# A nanobody against a putative transcriptional regulator

A glycine sat just past the end of a helix, with no side chain to shield its backbone. It lay at the heart of a site on a putative transcriptional modulator/regulator, or possibly one domain of that protein, and the binder facing it was a nanobody of 115 residues. Every structure and binding effect I describe was computed, and none was measured.

The target: MYTGKVRDTSVDPEDAMGTDRWVSTSMPYLTPREEGQGDAWGADAAAQGRRGTQRILHAGEVAAPAEVARLLGLAEGEAVVVRRRLILLDDRPNELTDTYYPVGIARGTGLAGTAKIPGGAVTLLARLGHVGAVVREDVIADNPDDEEREILLTAPDEPVLRLTRVTVDRKGRPLQVDRMVMPALSQRLRYEIAIGNGIG

The starting nanobody: QVQLQESGGGLVQAGGSLRLSCAASGSISGFLFLTWYRQAPGKQREWVATMFSDGTTLYASSVEGRFTLSRDNAKNTVYLQMNSLKPEDTAVYYCNLFTMAGDYWGQGTQVTVSS

A model of the two together, with the target as the first chain:
Amino acid sequence: MYTGKVRDTSVDPEDAMGTDRWVSTSMPYLTPREEGQGDAWGADAAAQGRRGTQRILHAGEVAAPAEVARLLGLAEGEAVVVRRRLILLDDRPNELTDTYYPVGIARGTGLAGTAKIPGGAVTLLARLGHVGAVVREDVIADNPDDEEREILLTAPDEPVLRLTRVTVDRKGRPLQVDRMVMPALSQRLRYEIAIGNGIG
Amino acid sequence: QVQLQESGGGLVQAGGSLRLSCAASGSISGFLFLTWYRQAPGKQREWVATMFSDGTTLYASSVEGRFTLSRDNAKNTVYLQMNSLKPEDTAVYYCNLFTMAGDYWGQGTQVTVSS
């Protein structure tokens, strides 16, 4: 996915759009990384001269929330593995993310624990034979709840973006659901989409 | 857009069988999974079974061994074969198709199992 800025010599886009928004793209976080590479977030932030870190807030088996079960084709309340992370940019909260995995994929793996996963979760899944091929992303604007305001340190009346991603392997099987919450005043989601040739 | 129509419901005595159909108008290529739910009067909607696009099936414990999913791709139809029916299976049965483009619900078909 393309992440660079397009410049117009008549207008400085940073002045028009503000200078502090983080521009998020999806692709660096969807592909496995080589052994010895840092995590995708740290690398993405460093490429833009910023410091990206993350903390695991919780990991383990939980009863699937209703929406998660539906998106994975599972019974409501069925056990799934969750990893809840706080994503930090220059030591400030940038994103709160919950990633849910079916237990058939994640039980008994490093995904179920709080220890650092070398190379990241996507790389671990790939070593286990689970490689994403397509994602579905839904983005909505919403008001944060009280916990989200406290964790993300949102401004008064600041909305959030909620991004829900379902990752699907080449056989059409859901591998994971990500539910991400981002302060809207500090985030921009950018998508580069190749327009396919409609000639069949 | 995909539109779903359930059919095959009806009145049957306990121990009997019914086959429900969930037929899609339009292409269902790119579907990820199809789920049957049921809802009895005054109760919450309950998950029954899921068929994934790779052919894998999952069943609620209350129906496992009695209910079987199958599909006919030529007819864009998924079937729920319900055997050894019990009065507790009485409900409106709904199909839900989950695709990369969206979620689609049928309007439901009534199943009534008399004792």

I number residues sequentially along each chain, without an antibody numbering scheme.

Let me walk you around the site. That target glycine, G73, followed the helical R70, L71 and L72 and led into L74 and A75. Nearby lay strand residues V134, V135, R136 and V168, and a loop running from K171 to P174. The nanobody met the glycine with F33, T50 and F52, the loop mainly with CDR2, and R136 with CDR3. Each mutant was built on the working design, meaning the best one so far, and compared with it.

## CDR2 and the target's K171 loop

We begin with S53L and D54Y, which together were predicted to weaken binding greatly. The binder's S53 had donated a hydrogen bond to the backbone of target K171, while D54 had only grazed K171 and R173. The mutant had no reliable pose, so I could not read its new contacts. Two large side chains may have crowded the loop.

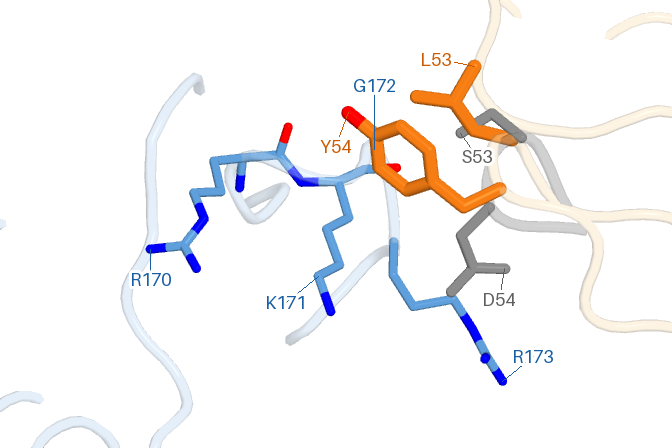
S53L and D54Y laid onto the earlier pose near target R170 to R173, with old side chains gray, new ones orange and target residues blue. Here and below, any dashes link polar atoms that lie close in one sampled model; only those that persist from model to model count as bonds in the text.

The F52L, S53G mutant was assessed next, and its computed binding was far weaker than the working design's. The binder's F52 had rested against target G73, R173 and P174. Flat rings suit glycine and proline surfaces, and a branched leucine may have covered them poorly. Glycine at 53 also removed a hydroxyl, and no dependable pose emerged to separate these effects.

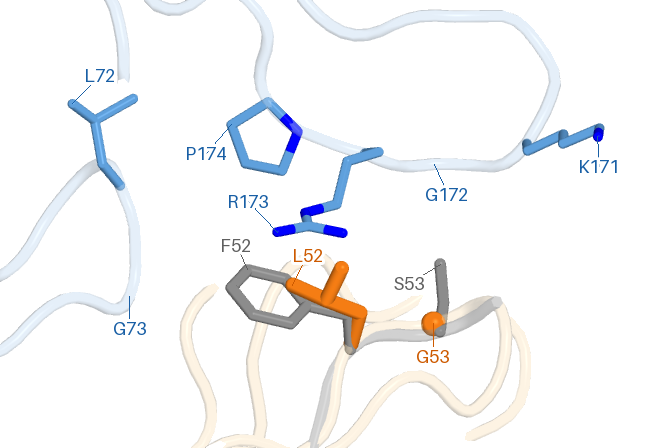
F52L and S53G superimposed on the earlier pose, beside target L72, G73 and K171 to P174.

## CDR1, CDR3 and the target's strands

L32Y with D103S yielded a binder expected to grip the target far less firmly. In CDR1, L32 had lain against target V168 and G172. In CDR3, D103 had formed salt bridges with target R70 and R136, which a neutral serine could not reproduce. The complex was left uncertain, and either added bulk or lost charge could have been responsible.

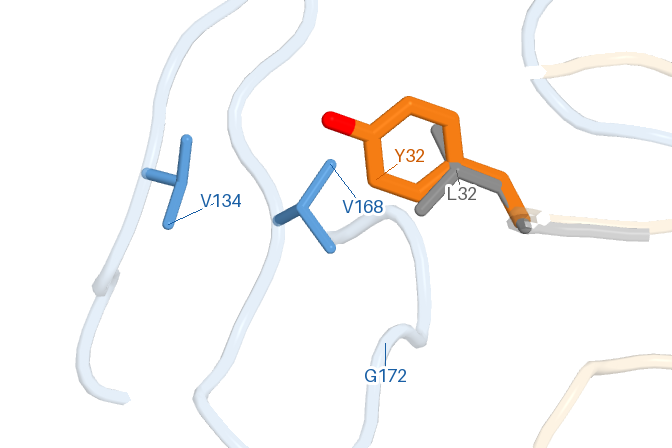
L32Y laid onto the earlier pose, near target V134, V168 and G172.

In the modelled complex, the F98W, M100V mutant bound much less favorably than the working design. The binder's F98 had leaned on target L71 and R136, and M100 had stretched along V134, V135 and R136. Both replacements were hydrophobic, yet no convincing pose survived. I suspect shape mattered, since tryptophan is wider and valine has less reach.

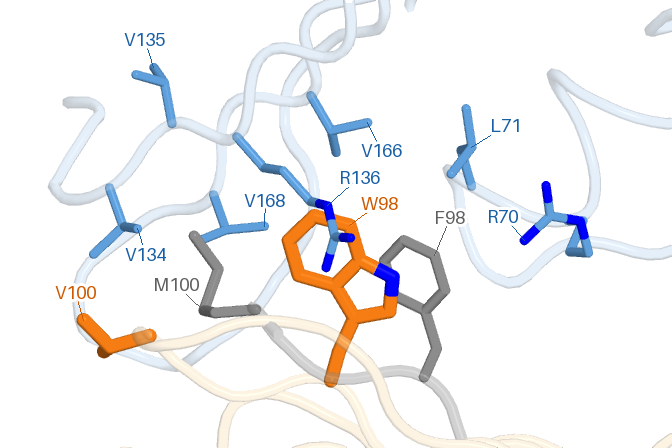
F98W and M100V among target residues including L71, V134, V135 and R136.

With L32M and D54T, the nanobody performed far worse than the working design in the prediction. These looked like mild changes: methionine kept a nonpolar chain where L32 had met target V168 and G172, and D54 had hardly engaged anything. Threonine did remove a negative charge near target K171 and R173. Still, the old contacts did little to explain why the pose became so uncertain.

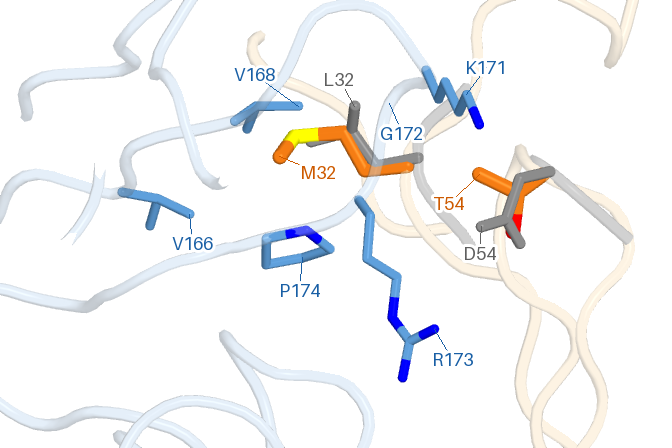
L32M and D54T overlaid on the earlier pose, near target V168 and K171 to P174.

The prediction for F98W with M100F was that binding would weaken sharply. This time position 100, which had followed target V134 to R136, received a rigid ring, and again the binder could not be placed with confidence. Tryptophan at 98 had now fared badly with both a smaller and a bulkier neighbor. That made it a suspect, although it was never tried alone.

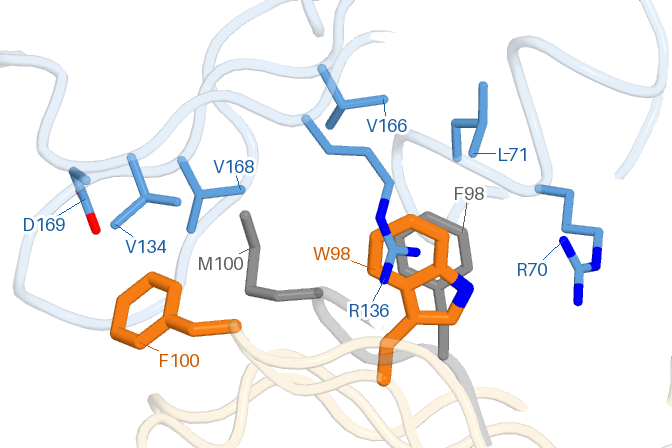
F98W and M100F, with target residues including L71, V134, R136 and V168.

## Around the binder's aromatic side chains

For F52S combined with M100V, the assessment was much weaker predicted binding. Serine removed the ring that had covered target G73, R173 and P174, and valine shortened the chain along V134 to R136. There was no trustworthy pose, plausibly because nonpolar contact had been stripped from two patches at once.

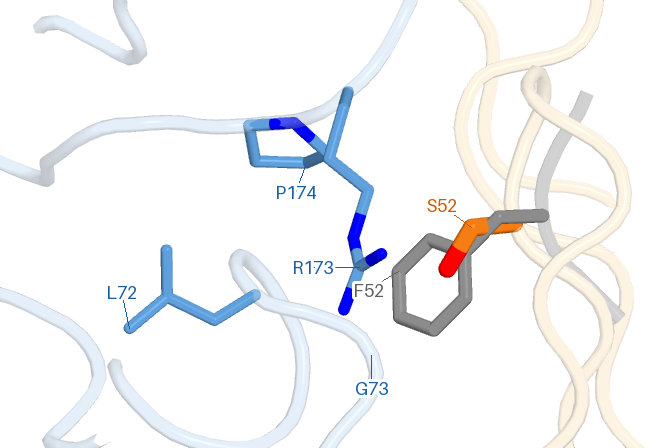
F52S placed on the earlier pose, facing target L72, G73, R173 and P174.

D54V and F98N gave a nanobody with a much looser computed grip than the working design. A small, polar asparagine would be a poor substitute for the ring against target L71 and R136. Valine, meanwhile, removed the acid near K171 and R173. Both explanations remained inferences, because the mutant's position on the target was unresolved.

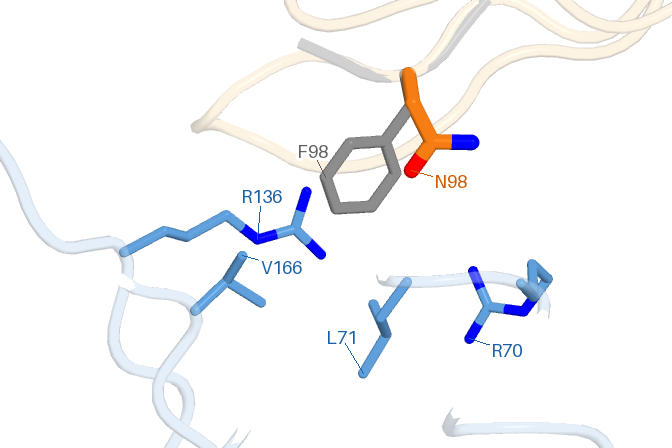
F98N laid onto the earlier pose, near target R70, L71, R136 and V166.

When S53G and L58D were modelled together, the mutant bound far less favorably, with no well-defined pose. The binder's L58 had only brushed target G73 and L74, but aspartate put a charge near that uncharged surface. Glycine at 53 gave up the hydrogen bond to target K171 and may also have made CDR2 too flexible.

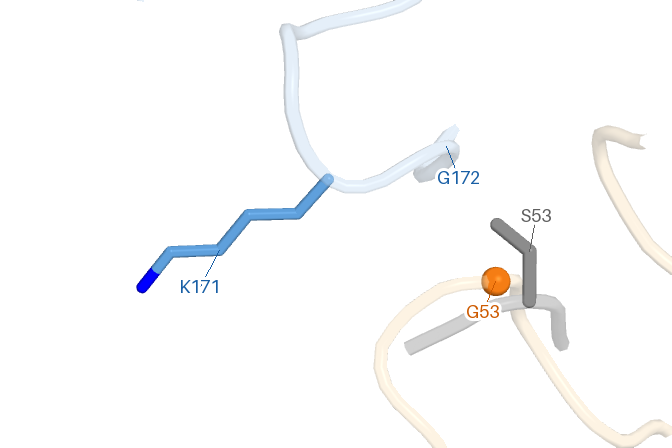
S53G beside target K171 and G172.

The F98I, G102P mutant also did far worse than the working design in the calculations. Isoleucine kept the hydrophobic character at target L71 and R136 but lost the flat face. The binder's G102 had scarcely reached R136, yet proline restricts a backbone and could have reshaped CDR3. No reliable pose was available to check that idea.

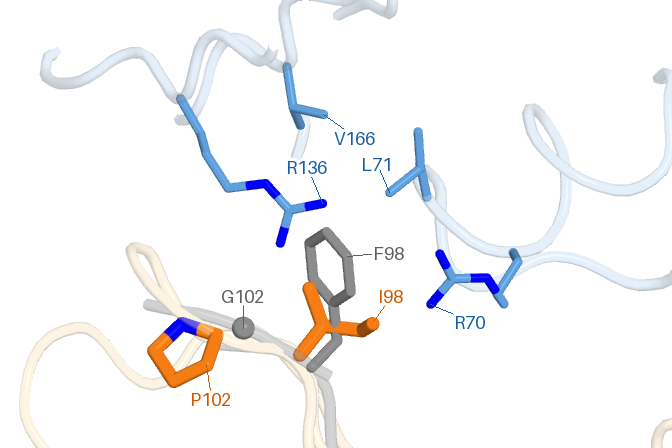
F98I and G102P, with target R70, L71, R136 and V166.

F98Q together with D103Q was expected to weaken binding severely. Notice that both original residues had engaged target R136, one by packing and one by charge, with D103 also pairing with R70. Glutamine can hydrogen-bond to arginine, but it offers neither a ring nor a negative charge. That may be why the docking arrangement became doubtful.

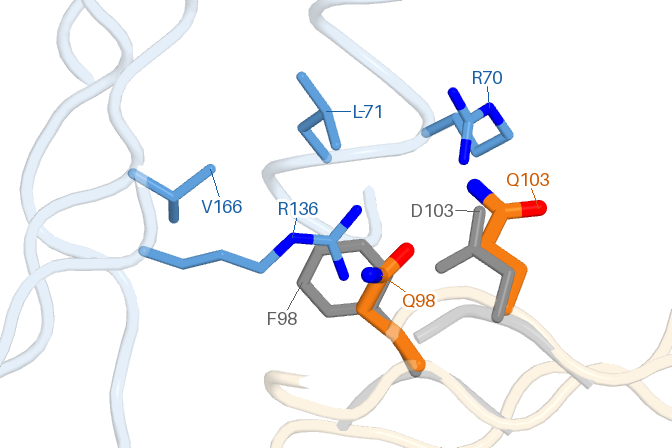
F98Q and D103Q superimposed on the earlier pose, near target R70, L71, R136 and V166.

## The surface around target G73

Binding was then evaluated for F52I with G102D, and was predicted to be far weaker. An aspartate at the edge of target R136 might sound attractive, but it replaced a flexible glycine. Isoleucine, like leucine and serine before it, took the ring away from target G73, R173 and P174. The resulting pose was too uncertain to interpret.

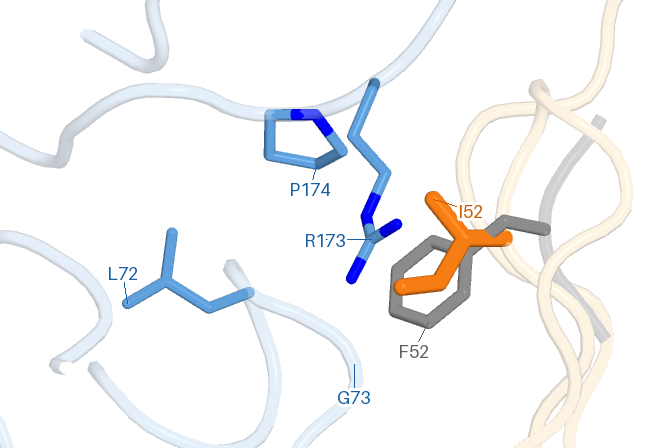
F52I overlaid on the earlier pose, beside target L72, G73, R173 and P174.

F33I and D103A produced a binder modelled to hold the target much less firmly. The ring of F33 had bridged target L71, L72, G73 and P174, a span that isoleucine probably could not cover. Alanine also removed the charge facing R70 and R136. With no credible pose, I could not divide the blame.

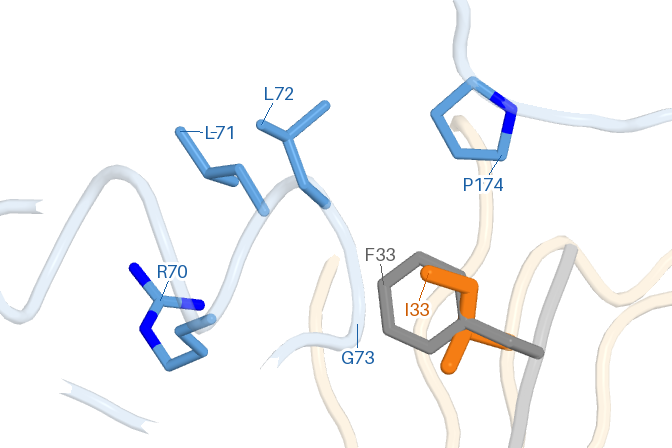
F33I laid onto the earlier pose, with target R70 to G73 and P174.

In the computed complex, the F52Y, T56S mutant bound more favorably than the working design. Tyrosine kept the ring against target G73, R173 and P174 and added hydrogen bonds to the backbone of L72 and G73. Backbone carbonyls at a helix end often lack partners, so a hydroxyl suits such a spot. The binder's T56 had only skimmed target R173, whereas S56 hydrogen-bonded to it. Either substitution could have helped, and both were carried into the new working design.

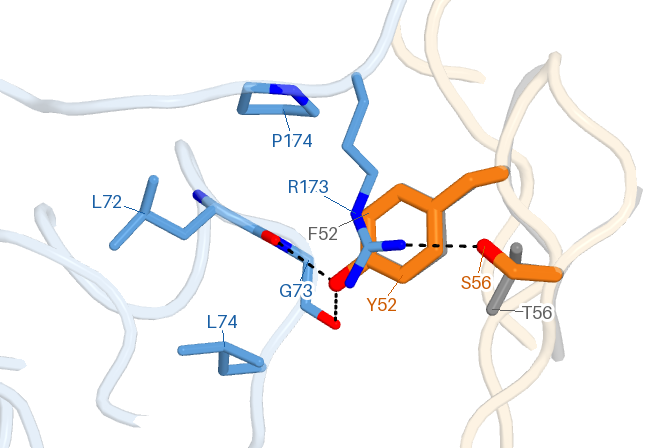
F52Y and T56S, with target L72, G73, L74, R173 and P174.

With Y52Q and F98Q, the predicted performance fell far below that of the new working design. Glutamine could in principle hydrogen-bond to target L72 and G73, but it lacked tyrosine's broad face for R173 and P174. The ring against target L71 and R136 disappeared too. No secure pose remained, suggesting that polar groups could not replace both rings.

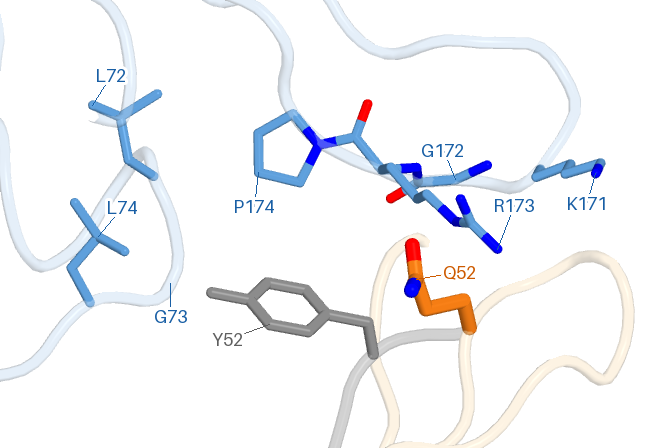
Y52Q near target L72 to L74 and K171 to P174.

The forecast for T50V with S53A was that binding would strengthen. The binder's T50 had touched target G73 and hydrogen-bonded to its backbone; V50 made only slight contact. S53, by now hydrogen-bonded to the backbone of target K171 and G172, became an alanine nestled against G172. Meanwhile, the binder's framework residue W47 gained a hydrogen bond to the G73 backbone.

So why would removing hydroxyls help? Burying a polar group costs it its bonds to water, and these may not have repaid that cost, especially with W47 able to serve G73. That was only an inference, as neither substitution was isolated. Both were kept.

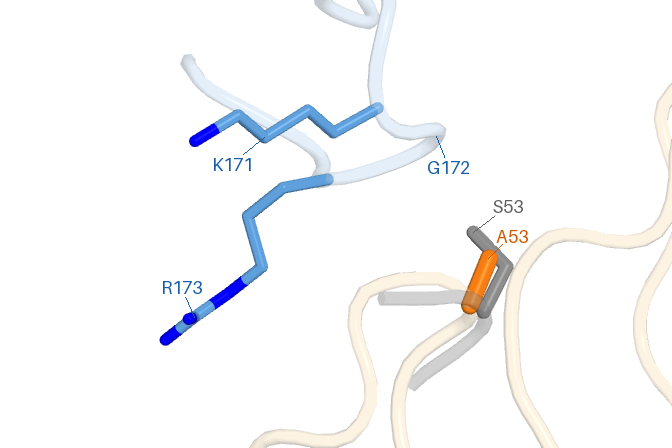
S53A beside target K171, G172 and R173.

## The interface as a whole

The best design carried T50V, F52Y, S53A and T56S. It was predicted to bind far better than the starting nanobody, with moderate confidence in its interface.

Its sequence: QVQLQESGGGLVQAGGSLRLSCAASGSISGFLFLTWYRQAPGKQREWVAVMYADGSTLYASSVEGRFTLSRDNAKNTVYLQMNSLKPEDTAVYYCNLFTMAGDYWGQGTQVTVSS

Some unchanged binder residues had shifted roles. D54 now lay against target K171 and formed a salt bridge with R173, while the salt bridges of D103 no longer appeared.

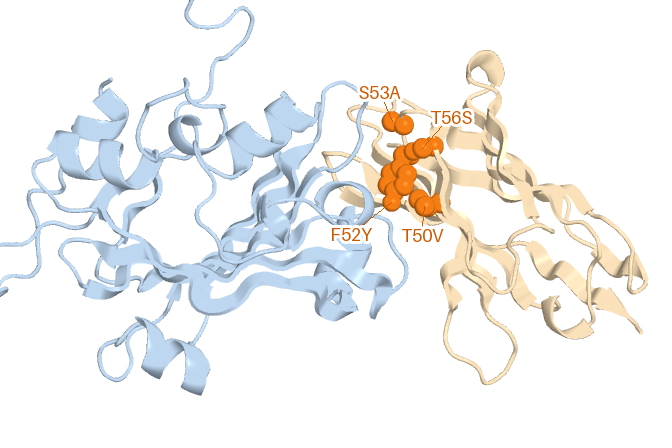
The final complex, with the target pale blue, the binder pale orange and side chains that differ from the start shown as orange spheres.

What did this target want? The predictions favored aromatic side chains around target G73: F33 across L71 to G73 and P174, W47 against L74 and A75, and Y52 over R173 and P174, with the last two also hydrogen-bonding to exposed backbone. At the K171 loop they favored a small alanine at 53, an acid at 54 and a serine at 56, with valine at 50 near G73. Along the strands they favored nonpolar side chains of the original shapes: L32 on V168, F98 on L71 and R136, and M100 along V134 to R136.

The predictions argued against losing the rings at 33, 52 or 98, enlarging 32, 53 or 98, and replacing M100, G102 or the acids at 54 and 103. Because substitutions always came in pairs, each of those warnings was tentative. The favored pattern kept the rings in place and tuned the small groups around them.